# Replacements in a minibinder against a Perkinsela leucine-rich repeat protein

The target was a leucine-rich repeat protein from Perkinsela sp. CCAP 1560/4.

Target sequence: MDQPGRLPQRMRYLNVLKNELSGYLNLARLPDTLKYFMAGKNQFSGSVHFTRLPAVLKILELSCNQLSGPLDLTRLPSSLSTLCLNKNSFSGTVDLSQLPQGLEQLYFSNNALSGEAFISDTFFDRVKVRDTNIIKRHMG

Starting binder: MSDEEIDIFMKLLAKAVKEIFDEFDVDFDVLYDLMEELEKEMLKIVEKAKNNEELKRKFEEVAEEKVKEFKEKVRKRQ

Computed backbone of the complex, before any changes:
Amino acid sequence: MDQPGRLPQRMRYLNVLKNELSGYLNLARLPDTLKYFMAGKNQFSGSVHFTRLPAVLKILELSCNQLSGPLDLTRLPSSLSTLCLNKNSFSGTVDLSQLPQGLEQLYFSNNALSGEAFISDTFFDRVKVRDTNIIKRHMG
Amino acid sequence: MSDEEIDIFMKLLAKAVKEIFDEFDVDFDVLYDLMEELEKEMLKIVEKAKNNEELKRKFEEVAEEKVKEFKEKVRKRQ
């Protein structure tokens, strides 16, 4: 299933893990009801926009793909609790100053991200940056 | 699975993933087998459980067992 935006509008859970799916991933087309989207370990490529996610989304798992480009994490939905972006080719710097208060885990290890990321004490241990060039700094 | 069963499964799955990453520096790739195993166990429990309270309790027990087994495998590789 290469185009999740064609899914039924009442869908709450979509799991396409480990399916060798490829092409561009358009998250703006996800159903507004979607709470859980698992698309890791595929061959999705290109850039991804995180600024139009479903408002009720709780878990987004996109690790182990070939996704690239910058990360804009400044407009994540307030419901989001887990974001997994490990093992992709995301690059550039990342602004972690506007994370939703309910975010419990943010993973983006094994990417080409770099620069300083200023993280509040609340989120400092929740952000995993292993195998990136990011330097975590306490906000303040 | 129903919407409520999916919510229970996903919350407990996220907890298991967090527990592993809090303790180990593992490649995310190794977690997909655990995630598939936990989904299979959840489906078996859904068939037998009388209500969501029993389903949550039984899955928590199985998840703790599978996470413990996974941690032991990771420790042996270190």
């Amino acid at each position: 299933m290469d185009q999740p935006g064609r899914l039924p509008q009442r869908m709450r859970y979509l799991n396409v893990l480990k399916n060798e799916l490829s092409g561009y991933l358009n998250l703006a087309r996800l159903p507004d009801t979607l709470k859980y989207f698992m698309a890791g370990k595929n061959q999705f490529s290109g850039s991804v926009h995180f600024t139009r996610l479903p408002a009720v989304l709780k878990i987004l798992e996109l690790s182990c793909n070939q996704l690239s480009g910058p990360l804009d994490l400044t407009r994540l939905p307030s419901s989001l609790s887990t974001l997994c972006l490990n093992k992709n080719s995301f690059s550039g710097t990342v602004d972690l100053s506007q994370l939703p208060q309910g975010l419990e885990q943010l993973y983006f290890s094994n990417n080409a991200l770099s620069g300083e990321a200023f993280i509040s004490d609340t989120f400092f241990d929740r952000v995993k940056v292993r195998d990136t060039n990011i330097i975590k700094r306490h906000m303040g | 699975m129903s919407d409520e069963e999916i919510d229970i499964f996903m919350k407990l799955l996220a907890k298991a993933v967090k527990e592993i990453f809090d303790e180990f520096d593992v490649d995310f790739d190794v977690l997909y087998d655990l995630m598939e195993e936990l989904e299979k166990e959840m489906l078996k429990i859904v068939e037998k459980a009388k209500n969501n309270e029993e389903l949550k309790r039984k899955f928590e027990e199985v998840a703790e067992e599978k996470v413990k087994e996974f941690k032991e495998k990771v420790r042996k590789r270190q």

All structures and binding effects were predicted from modelled interfaces, and none was measured.

1. We began with F9M/K18Q/F28Y, whose predicted binding was far weaker than that of the template, our best design at any given point. Binder Phe9 had grazed target Tyr13, binder Lys18 had rested on Gln105, and Phe28 had covered target Glu61, Ser63, Cys84 and Asn86. The mutant could not be placed reliably, leaving the cause open.

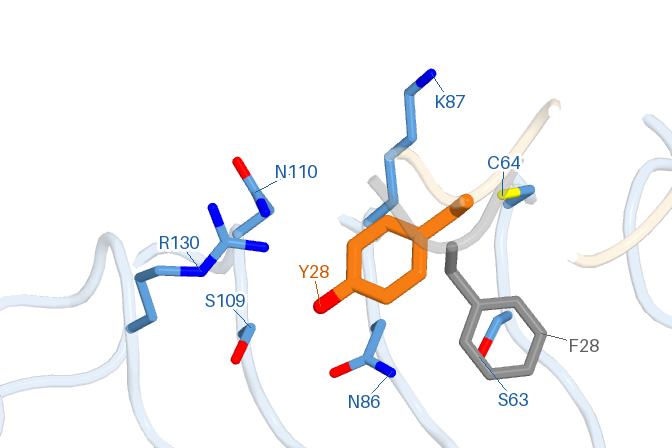
F28Y near target Cys64, Asn86 and Lys87, with the old side chain gray, the new one orange and target residues blue. Throughout, dashed lines are the polar contacts of just the one model drawn; the description keeps to bonds found in a majority of the models.

2. Introducing F21R/E64K raised predicted affinity, and this mutant became the template. In the binder's first helix, Arg21 lay against target Tyr107, as Phe21 had, while position 64 stayed out of contact. Binder Ile6 and Asp7 now leaned on target Arg12, but other contacts disappeared, so the gain had no clear explanation.

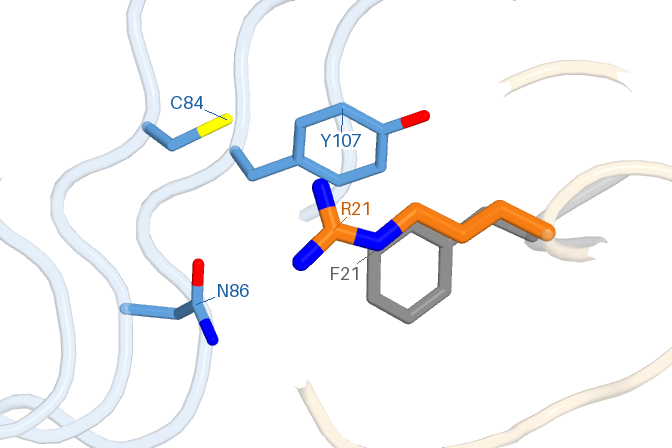
F21R beside target Cys84, Asn86 and Tyr107.

3. Following D25E/D27E/E39R, the modelled complex was far less stable. In the binder's loop, Glu25 kept the salt bridge to target Arg130, whereas Glu27 paired only with Lys87. In its second helix, Arg39 lost the hydrogen bonds Glu39 had made to target Tyr13 and Asn15. The binder also shifted, so the damage may have been distributed.

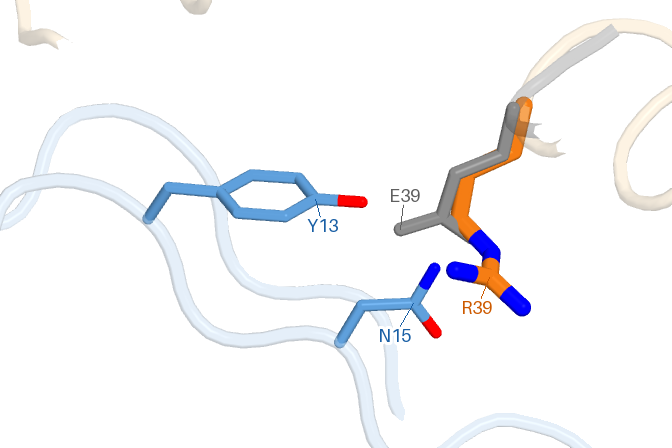
E39R beside target Tyr13 and Asn15.

4. D3I/D7E shifted predicted binding very unfavorably, and no dependable arrangement emerged. Binder Asp3 and Asp7 had both paired with target Arg12, and Asp7 also with Lys35 and Tyr36. Removing one carboxylate and extending the other plausibly disturbed this basic patch.

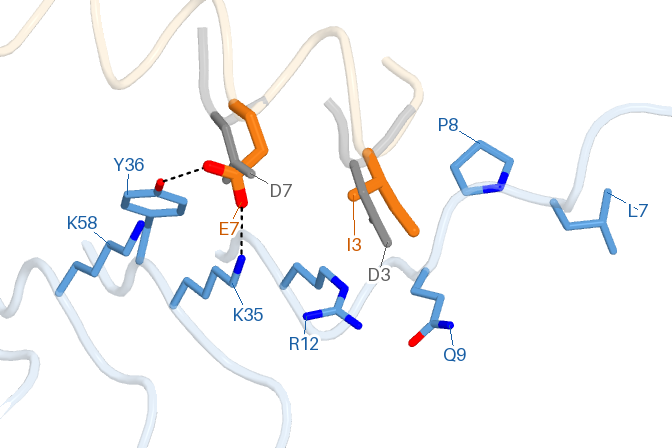
D3I and D7E near target Arg12, Lys35, Tyr36 and Lys58.

5. For D7K/E39D, predicted binding was far weaker, again without a trustworthy placement. Binder Lys7 presumably brought positive charge toward target Arg12 and Lys35, while the shorter Asp39 may have struggled to reach target Tyr13 and Asn15.

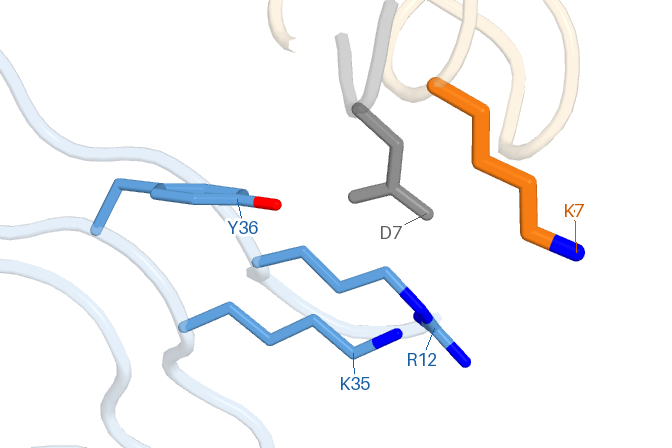
D7K near target Arg12, Lys35 and Tyr36.

6. Introducing I6L/F28E greatly raised predicted affinity, giving a new template. Binder Leu6 still lay on target Tyr13 and Tyr36 but left Arg12. Phe28, early in the second helix, had rested on target Leu17, Glu61 and Cys64. Glu28 kept Cys64, hydrogen-bonded to Asn86 and formed a salt bridge with Lys87, while binder Arg21 gained one with target Glu61. These polar pairings probably outweighed the repulsion between Glu28 and Glu61, although Leu6 may have contributed.

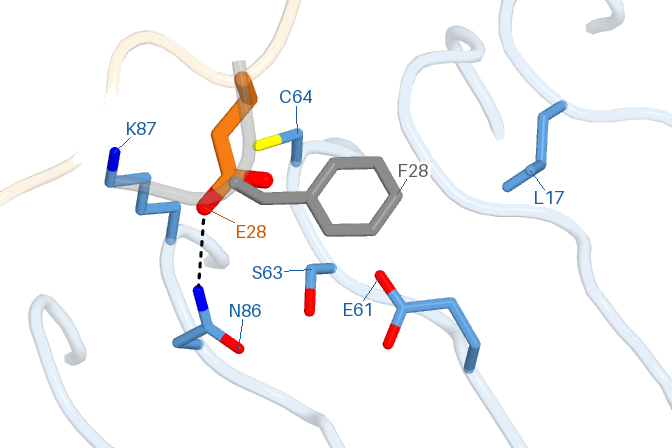
F28E among target Glu61, Cys64, Asn86 and Lys87.

7. Following D3T/R21I/D29E, the complex was predicted to be far less stable, with its geometry uncertain. Binder Thr3 and Ile21 lacked the charges that had paired with target Arg12 and Glu61, a likely cost. Glu29 lengthened an acid that had bridged target Lys18 and Lys41.

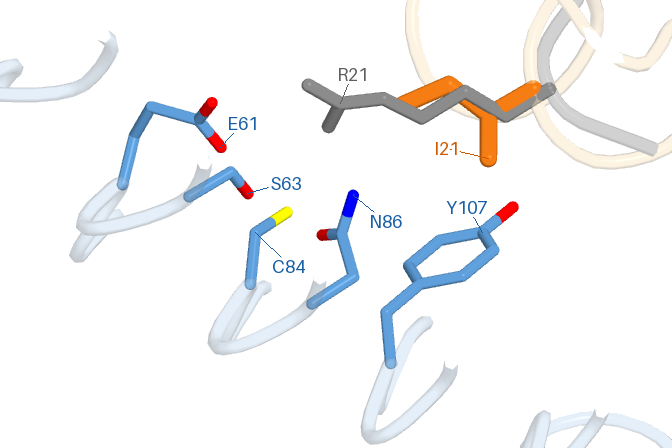
R21I, overlaid on the earlier design's pose, near target Glu61, Ser63 and Tyr107.

8. L34F/E39D moved predicted binding sharply for the worse. Binder position 34 had no lasting contact before or after. Asp39 only brushed target Tyr13, losing the hydrogen bonds to it and Asn15. Glutamate's extra carbon therefore seemed to matter, though Phe34 could have acted indirectly.

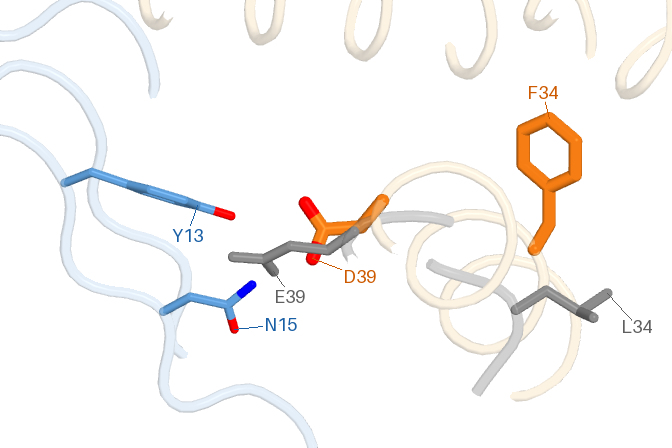
E39D and L34F, with target Tyr13 and Asn15.

9. The L6V/K15N/R21S mutant was predicted to bind far more weakly. Binder Val6 held target Tyr36 but lost Tyr13, and Ser21 reached neither Glu61 nor Tyr107. Position 15 remained marginal to target Gln105. The side chains at 6 and 21 were probably too short.

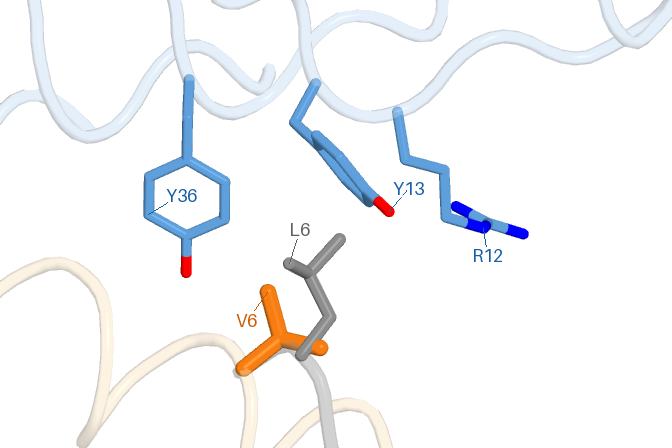
L6V beside target Arg12, Tyr13 and Tyr36.

10. Introducing L6I/A14T/D29Q greatly lowered predicted affinity. Binder Ile6 kept target Tyr13 and Tyr36 and regained Arg12. Thr14 touched target Ile59 but lost Ala14's backbone hydrogen bond to Gln105. Neutral Gln29 gave up the salt bridges to target Lys18 and Lys41, which offered one plausible explanation.

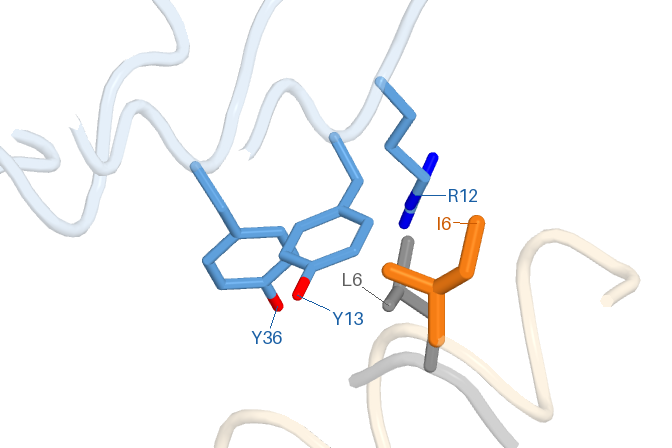
L6I beside target Arg12, Tyr13 and Tyr36.

11. Following Y32F/E36N/L43K, the modelled complex was more stable, and this became the template. Binder Phe32 retained Tyr32's seat on target Leu17, Gly40, Lys41 and Glu61, without the hydrogen bond to Glu61. Asn36 bonded to target Asn15, where Glu36 had lacked a steady partner, and position 43 remained out of contact. Binder Arg21 also reached target Ser63, and Glu28's unfavorable approach to Glu61 disappeared. Any of these could have helped.

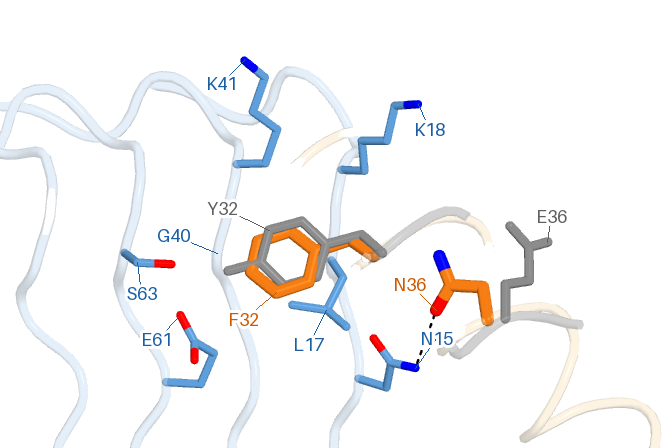
Y32F and E36N near target Asn15, Leu17, Lys41 and Glu61.

12. E28F/N36E/A49S shifted predicted binding very unfavorably. Binder Phe28 covered target Cys64, Asn86 and Lys87 but made neither of Glu28's polar bonds. Glu36 traded target Asn15 for a salt bridge with Lys18, and position 49 touched nothing steadily. Packing alone seemed a poor substitute at 28, though this reversal was not isolated.

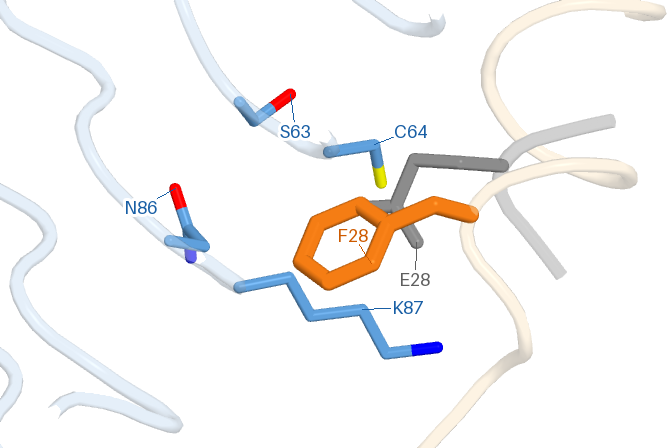
E28F among target Ser63, Cys64, Asn86 and Lys87.

13. With D29I/E39R, predicted binding was weaker than the template's. Binder Ile29 still lay against target Lys18 and Lys41, and Arg39 against Tyr13 and Asn15. The former salt bridges and hydrogen bonds were gone, however, suggesting that these sites wanted more than occupancy.

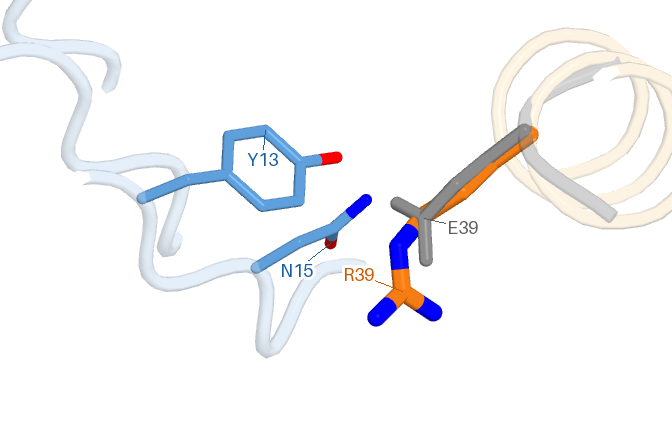
E39R against target Tyr13 and Asn15.

14. Introducing M1D/D7N/E39K cut predicted affinity sharply. Binder Asp1 lost Met1's backbone bond to target Arg12. Asn7 still bonded to target Tyr36 but forfeited salt bridges to Lys35 and Lys58. Lys39 preserved the hydrogen bonds to target Tyr13 and Asn15, so those alone were evidently insufficient, and lost negative charge may have mattered.

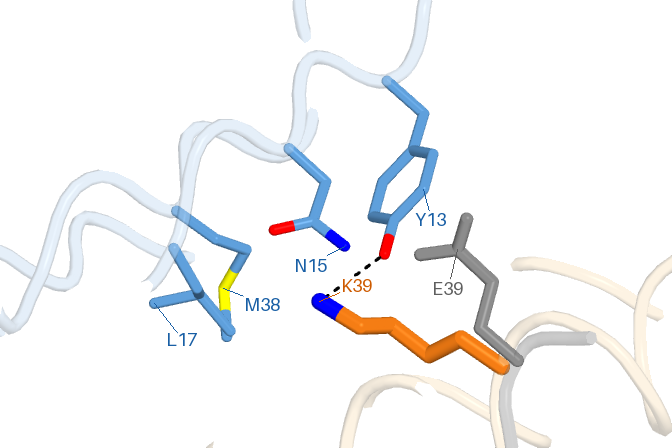
E39K near target Tyr13, Asn15, Leu17 and Met38.

15. Following F32Y/E53P, the modelled complex was about equally stable, and the template stayed. Binder Tyr32 restored the hydrogen bond to target Glu61 and touched Lys18, while binder Arg21 lost target Ser63. Position 53, in the third helix, made no lasting contact either way. Both aromatic rings appeared acceptable at 32.

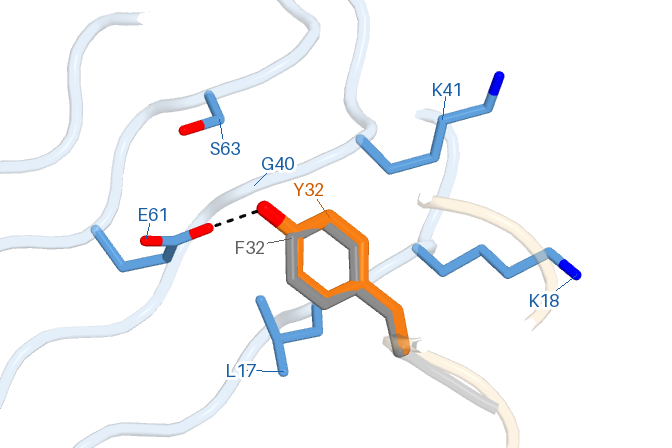
F32Y among target Leu17, Lys18, Lys41 and Glu61.

16. K18Y/V26L moved predicted binding strongly for the worse. Binder Tyr18 left target Gln105 to bond with Glu61 and lie on Thr82 and Cys84. Leu26 lost Val26's backbone bond to target Lys87, and binder Met10 lost target Met38 and Ile59. The new ring's contacts apparently failed to compensate.

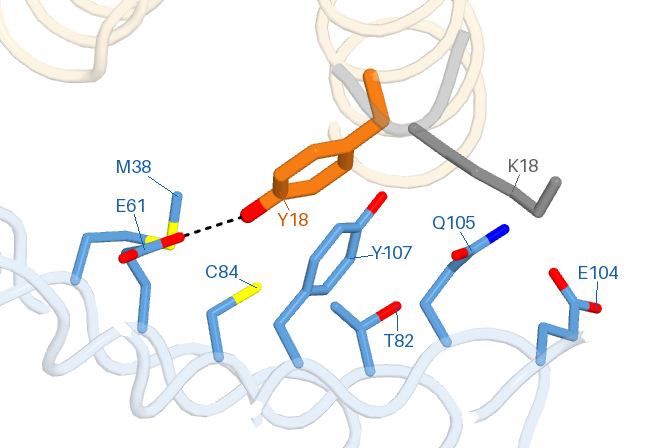
K18Y near target Glu61, Thr82, Cys84 and Gln105.

17. The A14P/F32Y mutant had weaker predicted binding. Binder Pro14 kept the backbone bond to target Gln105 and added Ile59, while Tyr32 again bonded to Glu61. Binder Glu28 once more approached that like charge. Since Tyr32 had been tolerated earlier, proline straining the first helix was the likelier cause.

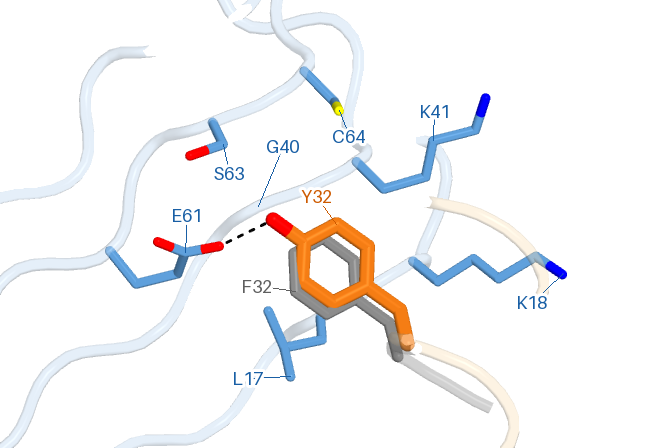
F32Y near target Leu17, Gly40, Lys41 and Glu61.

18. Introducing R21P/E39D greatly lowered predicted affinity. Binder Pro21 lost Arg21's hold on target Glu61, Ser63 and Tyr107, and neighboring Asp22 lost target Tyr107 and Lys128, consistent with a disturbed helix. Asp39 bonded to target Tyr13 but no longer to Asn15.

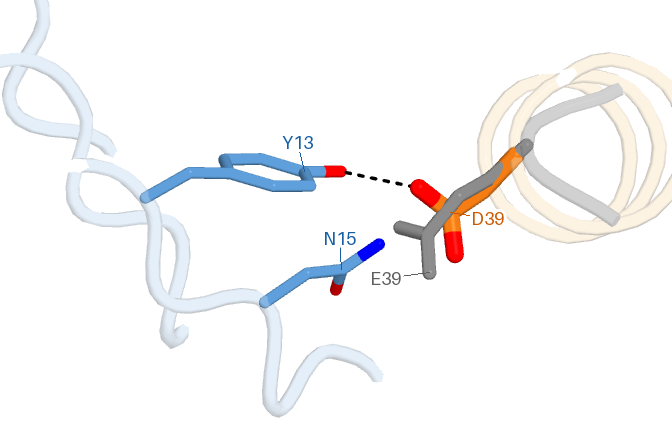
E39D beside target Tyr13 and Asn15.

19. Following D22N/E28A/F32L, the modelled complex was far less stable. Binder Asn22 let go of target Tyr107 and Lys128. Ala28 touched only target Lys41, abandoning Cys64, Asn86 and Lys87. Leu32 kept target Leu17 and added Lys18 but lost Gly40, Lys41 and Glu61. Each replacement could have contributed.

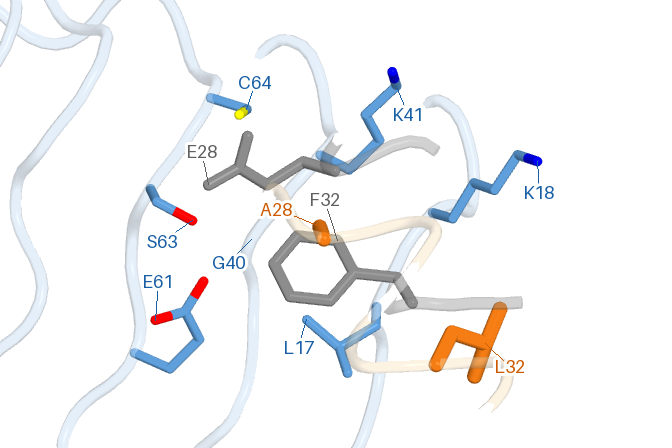
F32L and E28A near target Leu17, Lys41, Glu61 and Cys64.

The best design was thus mutant 11, which carried F21R/E64K, I6L/F28E and Y32F/E36N/L43K. It had a confidently modelled interface and was predicted to bind far better than the starting binder.

Final binder: MSDEELDIFMKLLAKAVKEIRDEFDVDEDVLFDLMNELEKEMKKIVEKAKNNEELKRKFEEVAKEKVKEFKEKVRKRQ

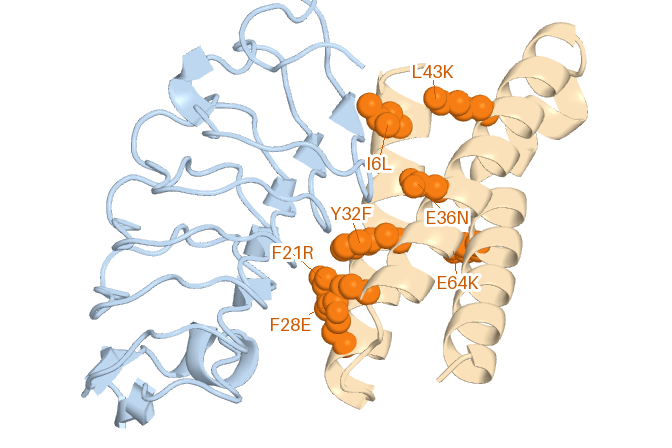
The final complex, with the target pale blue, the binder pale orange and side chains differing from the start as orange spheres.

What did this target want? With the caution that replacements always came in groups, the predictions favored acids facing its basic residues: binder Asp3 at Arg12, Asp7 at Lys35 and Lys58, Asp22 at Lys128, Asp25 and Glu28 at Lys87, and Asp29 and Asp33 at Lys18. Binder Arg21 supplied the opposite charge at target Glu61 while resting on Tyr107.

They also favored nonpolar binder residues Leu6 and Met10 over target Tyr13 and Tyr36, and an aromatic ring at binder position 32 over target Leu17 and Gly40. Binder Asn36 and the full length of Glu39 provided hydrogen bonds around target Asn15 and Tyr13.

The changes to avoid, by these predictions, were neutralizing or reversing the binder's interface acids, shortening its side chains at 6, 21 or 39, and putting proline in its first helix.